Interviewer: What surface does this minibinder cover on its target, a YolD-like protein from Campylobacter?

Designer: A helix face that mixes acidic and hydrophobic side chains, along with nearby loop and strand residues. The binder's third helix makes most of the contact. All structures here are predicted, and every change in binding is a model's estimate from them, not a measurement.

Interviewer: The target sequence is: MNKDRAKIFSSFNPLSTLEKALKAQEREKSEKLDLDESKIEENLNKISKLKPADKVKITYYDGQGYVSIEGLVSNVNLMDKSLTVVKTRVKFDDIYAVEVGL

The 69-residue starting binder, our first baseline, is: SPMDEARRRIKEFAKDPNATDRDAERFAERIVQFLKDNGVHMDYRYVLARVAYALQKARKELAALLANQ

The predicted pose of the binder on its target:
Amino acid sequence: MNKDRAKIFSSFNPLSTLEKALKAQEREKSEKLDLDESKIEENLNKISKLKPADKVKITYYDGQGYVSIEGLVSNVNLMDKSLTVVKTRVKFDDIYAVEVGL
Amino acid sequence: SPMDEARRRIKEFAKDPNATDRDAERFAERIVQFLKDNGVHMDYRYVLARVAYALQKARKELAALLANQ
């Protein structure tokens, strides 16, 4: 038995780990939603009150689909039209929802 | 209503592709004053956030139109 065959038998990866990697690569592009005016106004009202160190959860369009992140606000830049949560910088136009607190 | 007029003015302002950040700040100040003159008291940071959003959205829409040519 050569080394390559033995490594194959001894290096079996869990199926769930492989499945997760394949699903991540096969993630289908979702269409960005158009928000109605009241939702936009609600989101901007919340964003305008945020300060560094506030805890938030944001749901935003990352170019492929909607994802949520939760963490502390690092920066709110009204001129750059961006909100940074931990190290993730998100443009206002990409934000679907803002949840403040906790 | 004063709020409807403010929304209309913000949308019209956002059509300017050359508006600077300073232009947006000064415009937001005018909107706050217009609303105040009509009995509506609205926070400057909120008005500025609305102006900034409108600019970003209008510019993305313009870029998309130009790409489709």

What happens with the binder mutations L48P+L55F?

Designer: Both sit in helix 3, where Leu48 rests against the target's Leu78 and Met79, and Leu55 has no consistent partner on the target. The design ranks worse and cannot be placed reliably. Proline probably disturbs the helix, though Phe55 may share the blame.

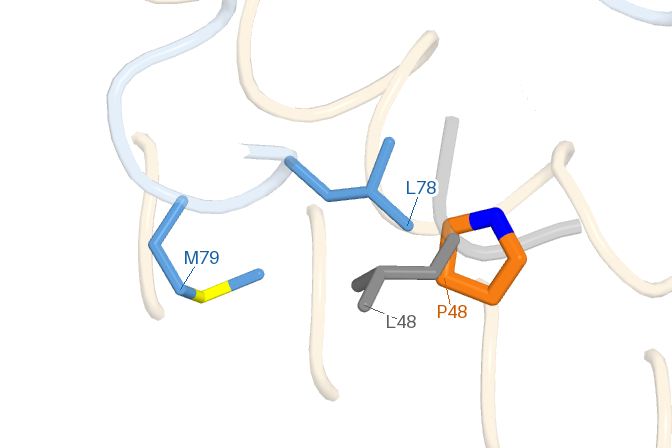
L48P is overlaid on the baseline pose near target Leu78 and Met79, with the old side chain gray, the new one orange and target residues blue. In every panel, a dashed line is a polar contact in that particular model; only those that persist from model to model count as bonds in the text.

Interviewer: What about A52D?

Designer: Ala52, in helix 3, touches the target's Lys81. Aspartate ranks worse, leaving the binding mode uncertain. A nearby lysine might seem inviting, but partly burying a carboxylate may cost more than the attraction repays.

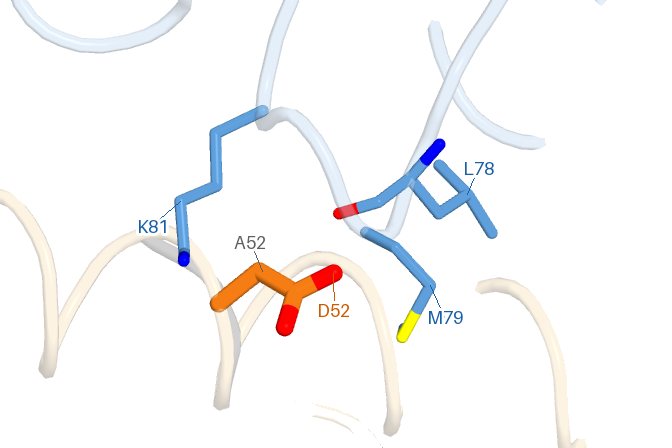
A52D is overlaid on the baseline pose near target Leu78, Met79 and Lys81.

Interviewer: And Y46L?

Designer: Tyr46, early in helix 3, lies against Leu44 and Asn45 of the target helix. This design ranks worse, with no dependable placement. Leucine is still hydrophobic, but it probably lacks the reach and broad face of the ring.

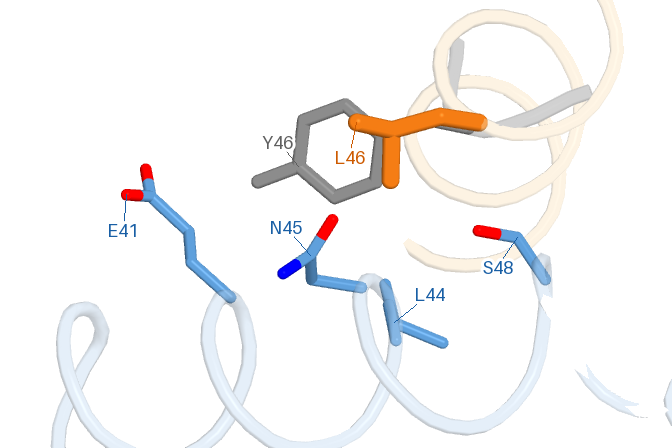
Y46L is shown with target Glu41, Leu44, Asn45 and Ser48.

Interviewer: How does R45P+Y53E fare?

Designer: In helix 3, Arg45 hydrogen-bonds to the backbone of target Ser48 and touches Leu78, while Tyr53 covers the target's Ile40, Leu44 and Phe92. The pair ranks worse, and its pose is unclear. Proline cannot donate that hydrogen bond, and glutamate brings charge to a hydrophobic patch. Either could be responsible.

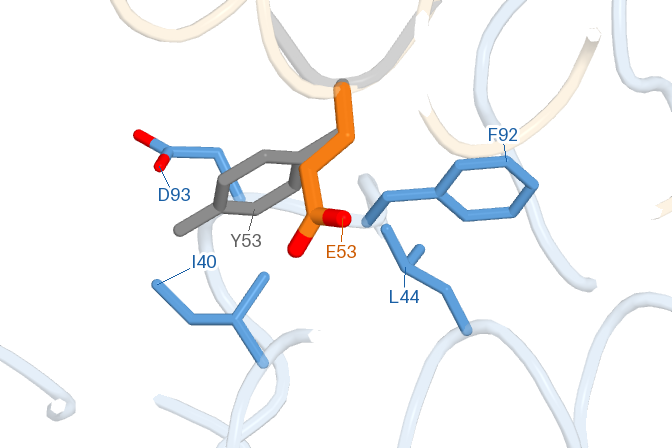
Y53E is overlaid on the baseline pose near target Ile40, Leu44, Phe92 and Asp93.

Interviewer: What does R50N+Y53W do?

Designer: Arg50, in helix 3, forms a salt bridge with target Glu41 and leans on Leu44, part of the patch under the binder's Tyr53. The result ranks worse, without a trustworthy pose. Asparagine gives up charge and length, and tryptophan may be too bulky, but their effects cannot be separated.

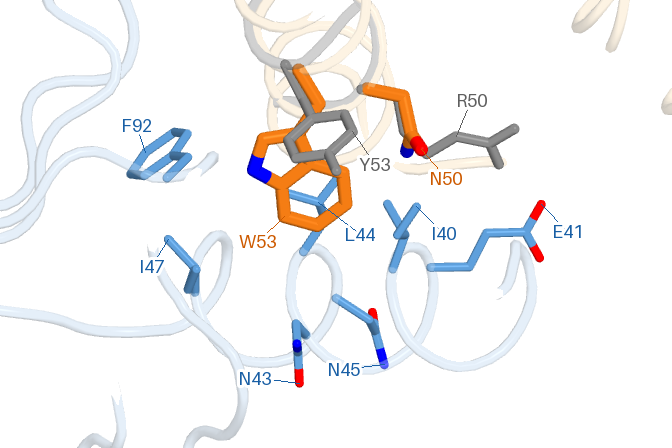
R50N+Y53W is overlaid on the baseline pose near target Ile40, Glu41, Leu44 and Phe92.

Interviewer: And Q56N+K60N?

Designer: Farther along helix 3, Gln56 touches target Lys81. Lys60 pairs with target Asp93, though it also lies near the target's positively charged Lys32. This ranks worse, and the model settles on no clear arrangement. Losing the salt bridge may matter, as may asparagine's poor fit in helices.

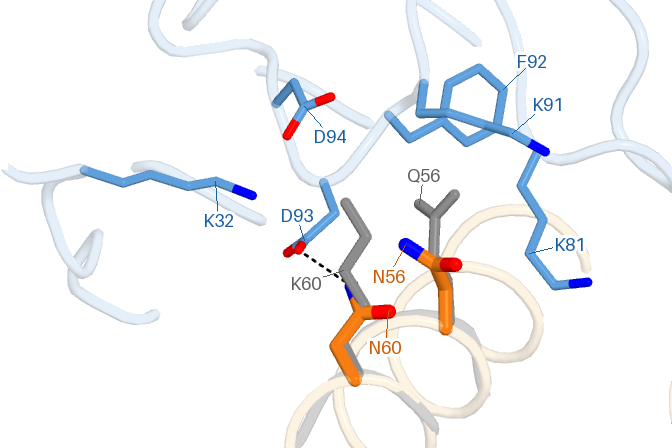
Q56N+K60N is shown with target Lys32, Lys81 and Asp93.

Interviewer: What comes of R7H+A52Q?

Designer: Arg7 reaches from helix 1 to form a salt bridge with target Glu41, and Ala52 meets target Lys81. The design ranks worse, with contacts too uncertain to describe. Histidine is mostly uncharged and glutamine adds polar bulk, so either mutation might contribute.

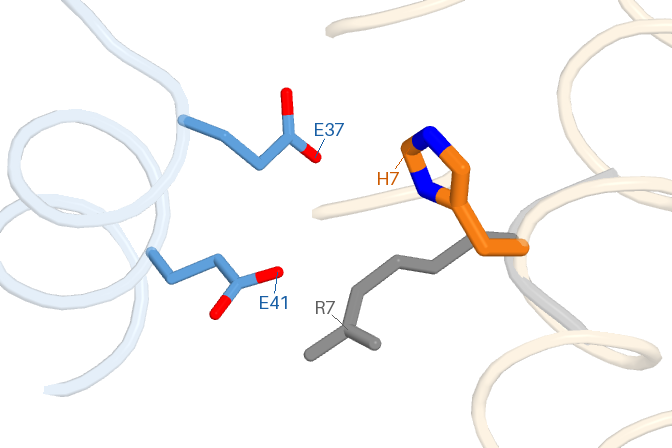
R7H is overlaid on the baseline pose near target Glu37 and Glu41.

Interviewer: What about R50M?

Designer: It replaces the arginine that lies along target Glu41 and Leu44 and pairs with the glutamate's charge. The design ranks far better and becomes the baseline. Met50 only grazes those residues. Elsewhere, the binder's Lys11 gains a salt bridge to target Glu37, and its Lys60 is no longer close to target Lys32. A shift toward better charge pairing may help, since methionine's own contacts do not explain the gain.

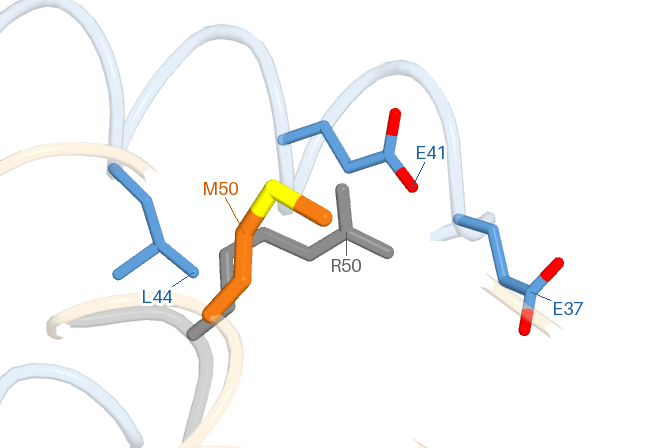
R50M is shown with target Glu37, Glu41 and Leu44.

Interviewer: And M50R+Q56G on that baseline?

Designer: Met50 has that light contact with target Glu41 and Leu44, and Gln56 sits against target Lys81. This ranks far better again and is carried forward. Arg50 recovers its packing and salt bridge, while Gly56 hardly reaches Lys81. With arginine restored, Q56G is the only difference from the start, so it accounts for the gain over that design. Removing the side chain may let the helix settle more comfortably beside Lys81.

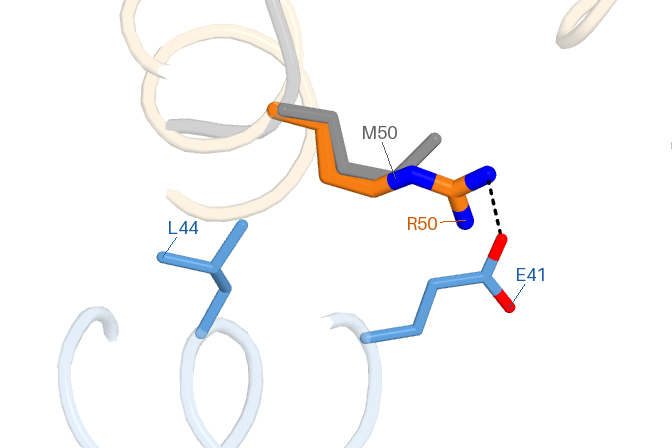
M50R is shown with target Glu41 and Leu44.

Interviewer: How does A24L do?

Designer: In this baseline, Ala24 of helix 2 touches target Met79. Leucine ranks worse. It still meets Met79, but the binder's Ala52 loses its contact there, while Tyr53 picks up target Phe92. The larger side chain may nudge helix 3 away from the loop.

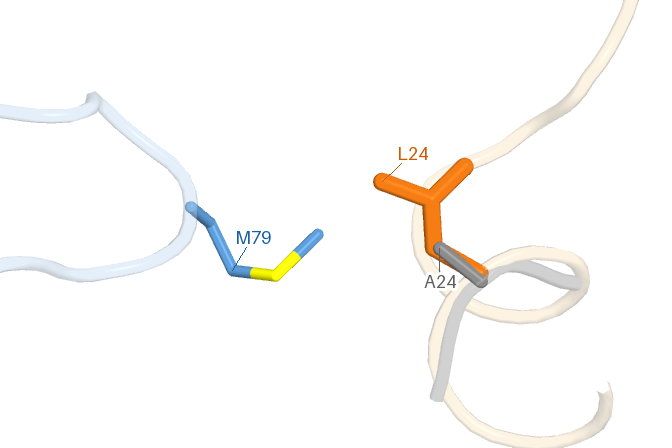
A24L is shown with target Met79.

Interviewer: And K11R?

Designer: Lys11, in helix 1, now only brushes target Glu37. The ranking is about the same, so the baseline stays. Arg11 finds no lasting contact, suggesting that this position contributes little here.

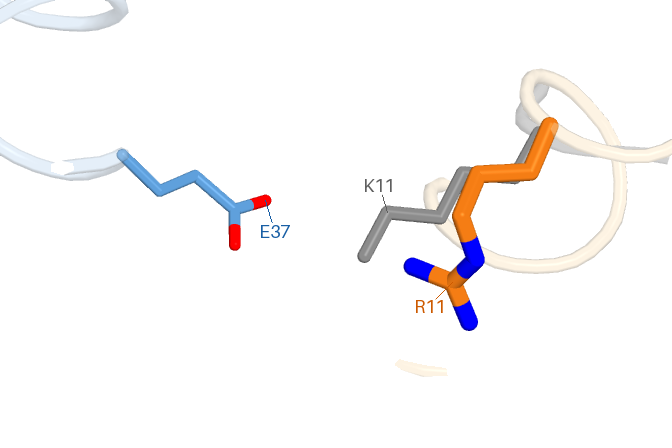
K11R is shown with target Glu37.

Interviewer: What happens with R7Q+A49M?

Designer: Arg7 pairs with target Glu41, and Ala49 in helix 3 sits against target Leu44. This design ranks far worse. Gln7 loses touch with the target, while Met49 spreads across its Leu44, Ser48 and Phe92. Binder neighbours rearrange: Tyr46 trades target Leu44 and a hydrogen bond to the Glu41 backbone for contact with Ser48, Arg50 loses its packing against Glu41, and Arg45 gains a hydrogen bond to the backbone of target Leu50. Methionine may wedge the helices apart, though it is not tested alone.

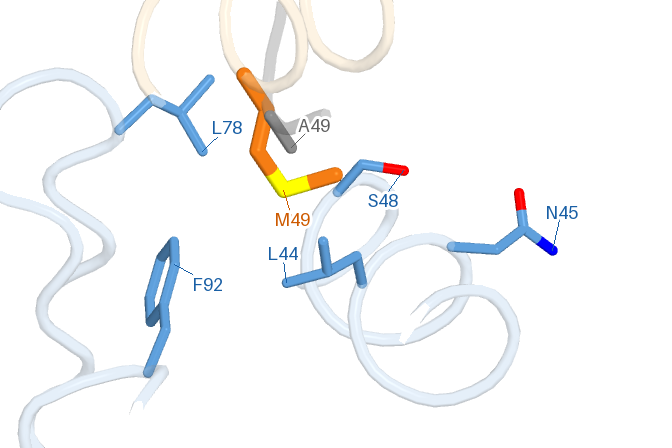
A49M is shown with target Leu44, Ser48 and Phe92.

Interviewer: What about R7K?

Designer: This also replaces the helix 1 arginine paired with target Glu41, and it ranks about level with the baseline. Lysine keeps the salt bridge, as its charge would suggest. The binder's Tyr46 loses its hydrogen bond to the Glu41 backbone, apparently at little cost.

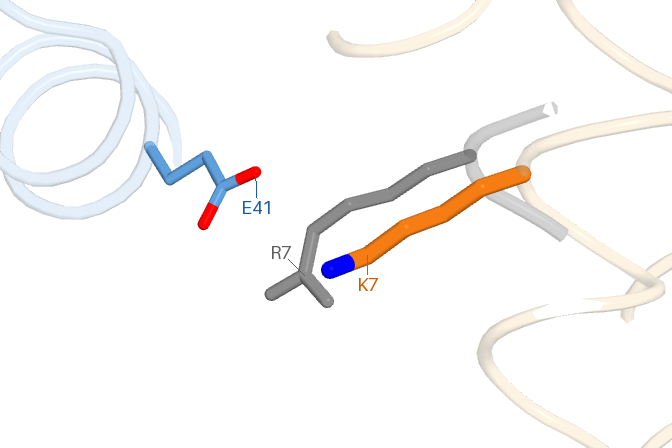
R7K is shown with target Glu41.

Interviewer: And R7N?

Designer: The baseline still has Arg7 bridging to target Glu41, and with asparagine the ranking is essentially unchanged. Asn7 has no stable contact and the Tyr46 hydrogen bond goes again, but the binder's Lys57 gains a salt bridge to target Glu37. Either that compensates, or the bridge from position 7 is dispensable. This also points suspicion toward A49M in the earlier pair.

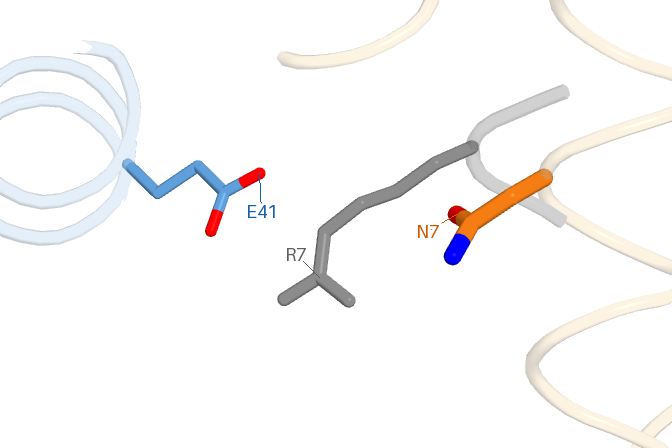
R7N is shown with target Glu41.

Interviewer: How does E25R fare?

Designer: Glu25, in helix 2, has no regular target contact in the baseline. Reversing its charge leaves the ranking about where it is. Arg25 skims target Met79, and the binder's Tyr46 again loses its hydrogen bond. Position 25 seems too peripheral for its charge to matter much.

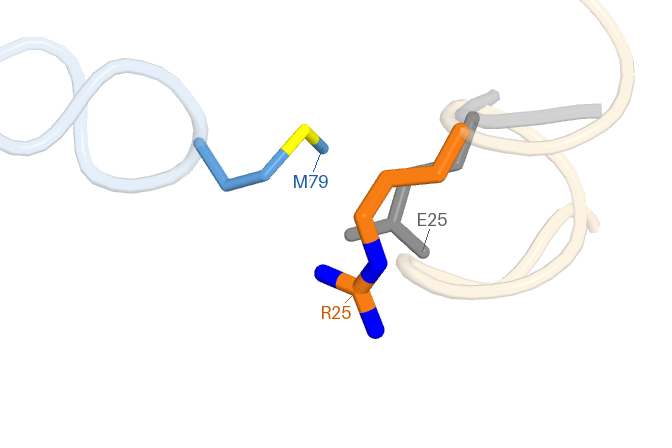
E25R is shown with target Met79.

Interviewer: And D21A+A52M?

Designer: Asp21 in helix 2 touches target Met79, and Ala52 touches both Met79 and Lys81. The design ranks about the same and is not kept. Met52 retains both partners, Ala21 scarcely reaches Met79, and the binder's Ala24 loses contact with it. Position 52 appears able to take a flexible nonpolar side chain, although the two mutations could be offsetting each other.

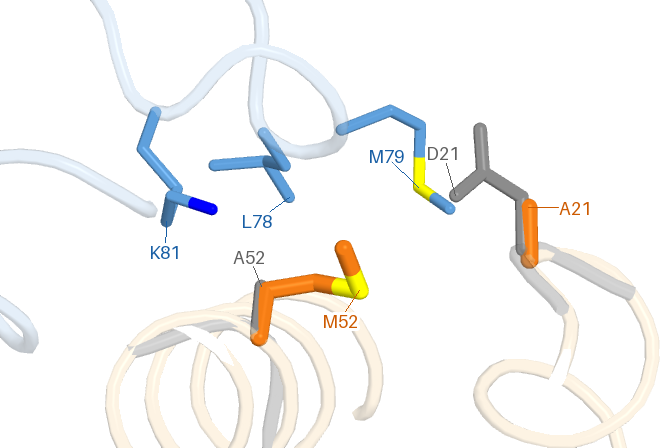
D21A+A52M is shown with target Leu78, Met79 and Lys81.

Interviewer: Which design is best overall?

Designer: The one from M50R+Q56G, which amounts to the starting binder with Q56G. It ranks far better than the start, and its interface is predicted with confidence. Its sequence is: SPMDEARRRIKEFAKDPNATDRDAERFAERIVQFLKDNGVHMDYRYVLARVAYALGKARKELAALLANQ

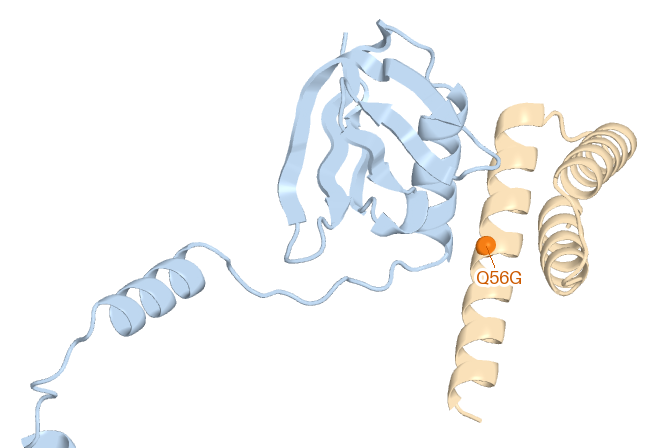
The final complex shows the target in pale blue and the binder in pale orange, with orange spheres marking the change from the start, Q56G.

Interviewer: So what does this target want from a binder?

Designer: The predictions favor a helix laid across the target's Ile40 and Leu44, with tyrosines at binder positions 46 and 53 and a small residue at 49. Positive side chains flank that core: Arg45 reaches the backbone of target Ser48, Arg50 pairs with target Glu41, and Lys60 with target Asp93. Charge at 50 is not essential, since methionine ranks far better than arginine when 56 is glutamine. Near the target's Met79 and Lys81, the predictions favor leucine at 48, alanine at 24, a nonpolar residue at 52 and, most clearly, glycine over glutamine at 56. Positions 7, 11 and 25 look more forgiving.

They disfavor aspartate at 52 and leucine at 24 or 46. On the weaker evidence of paired mutations, they also argue against proline in helix 3, bulk at 49, and replacing Tyr53 or Lys60.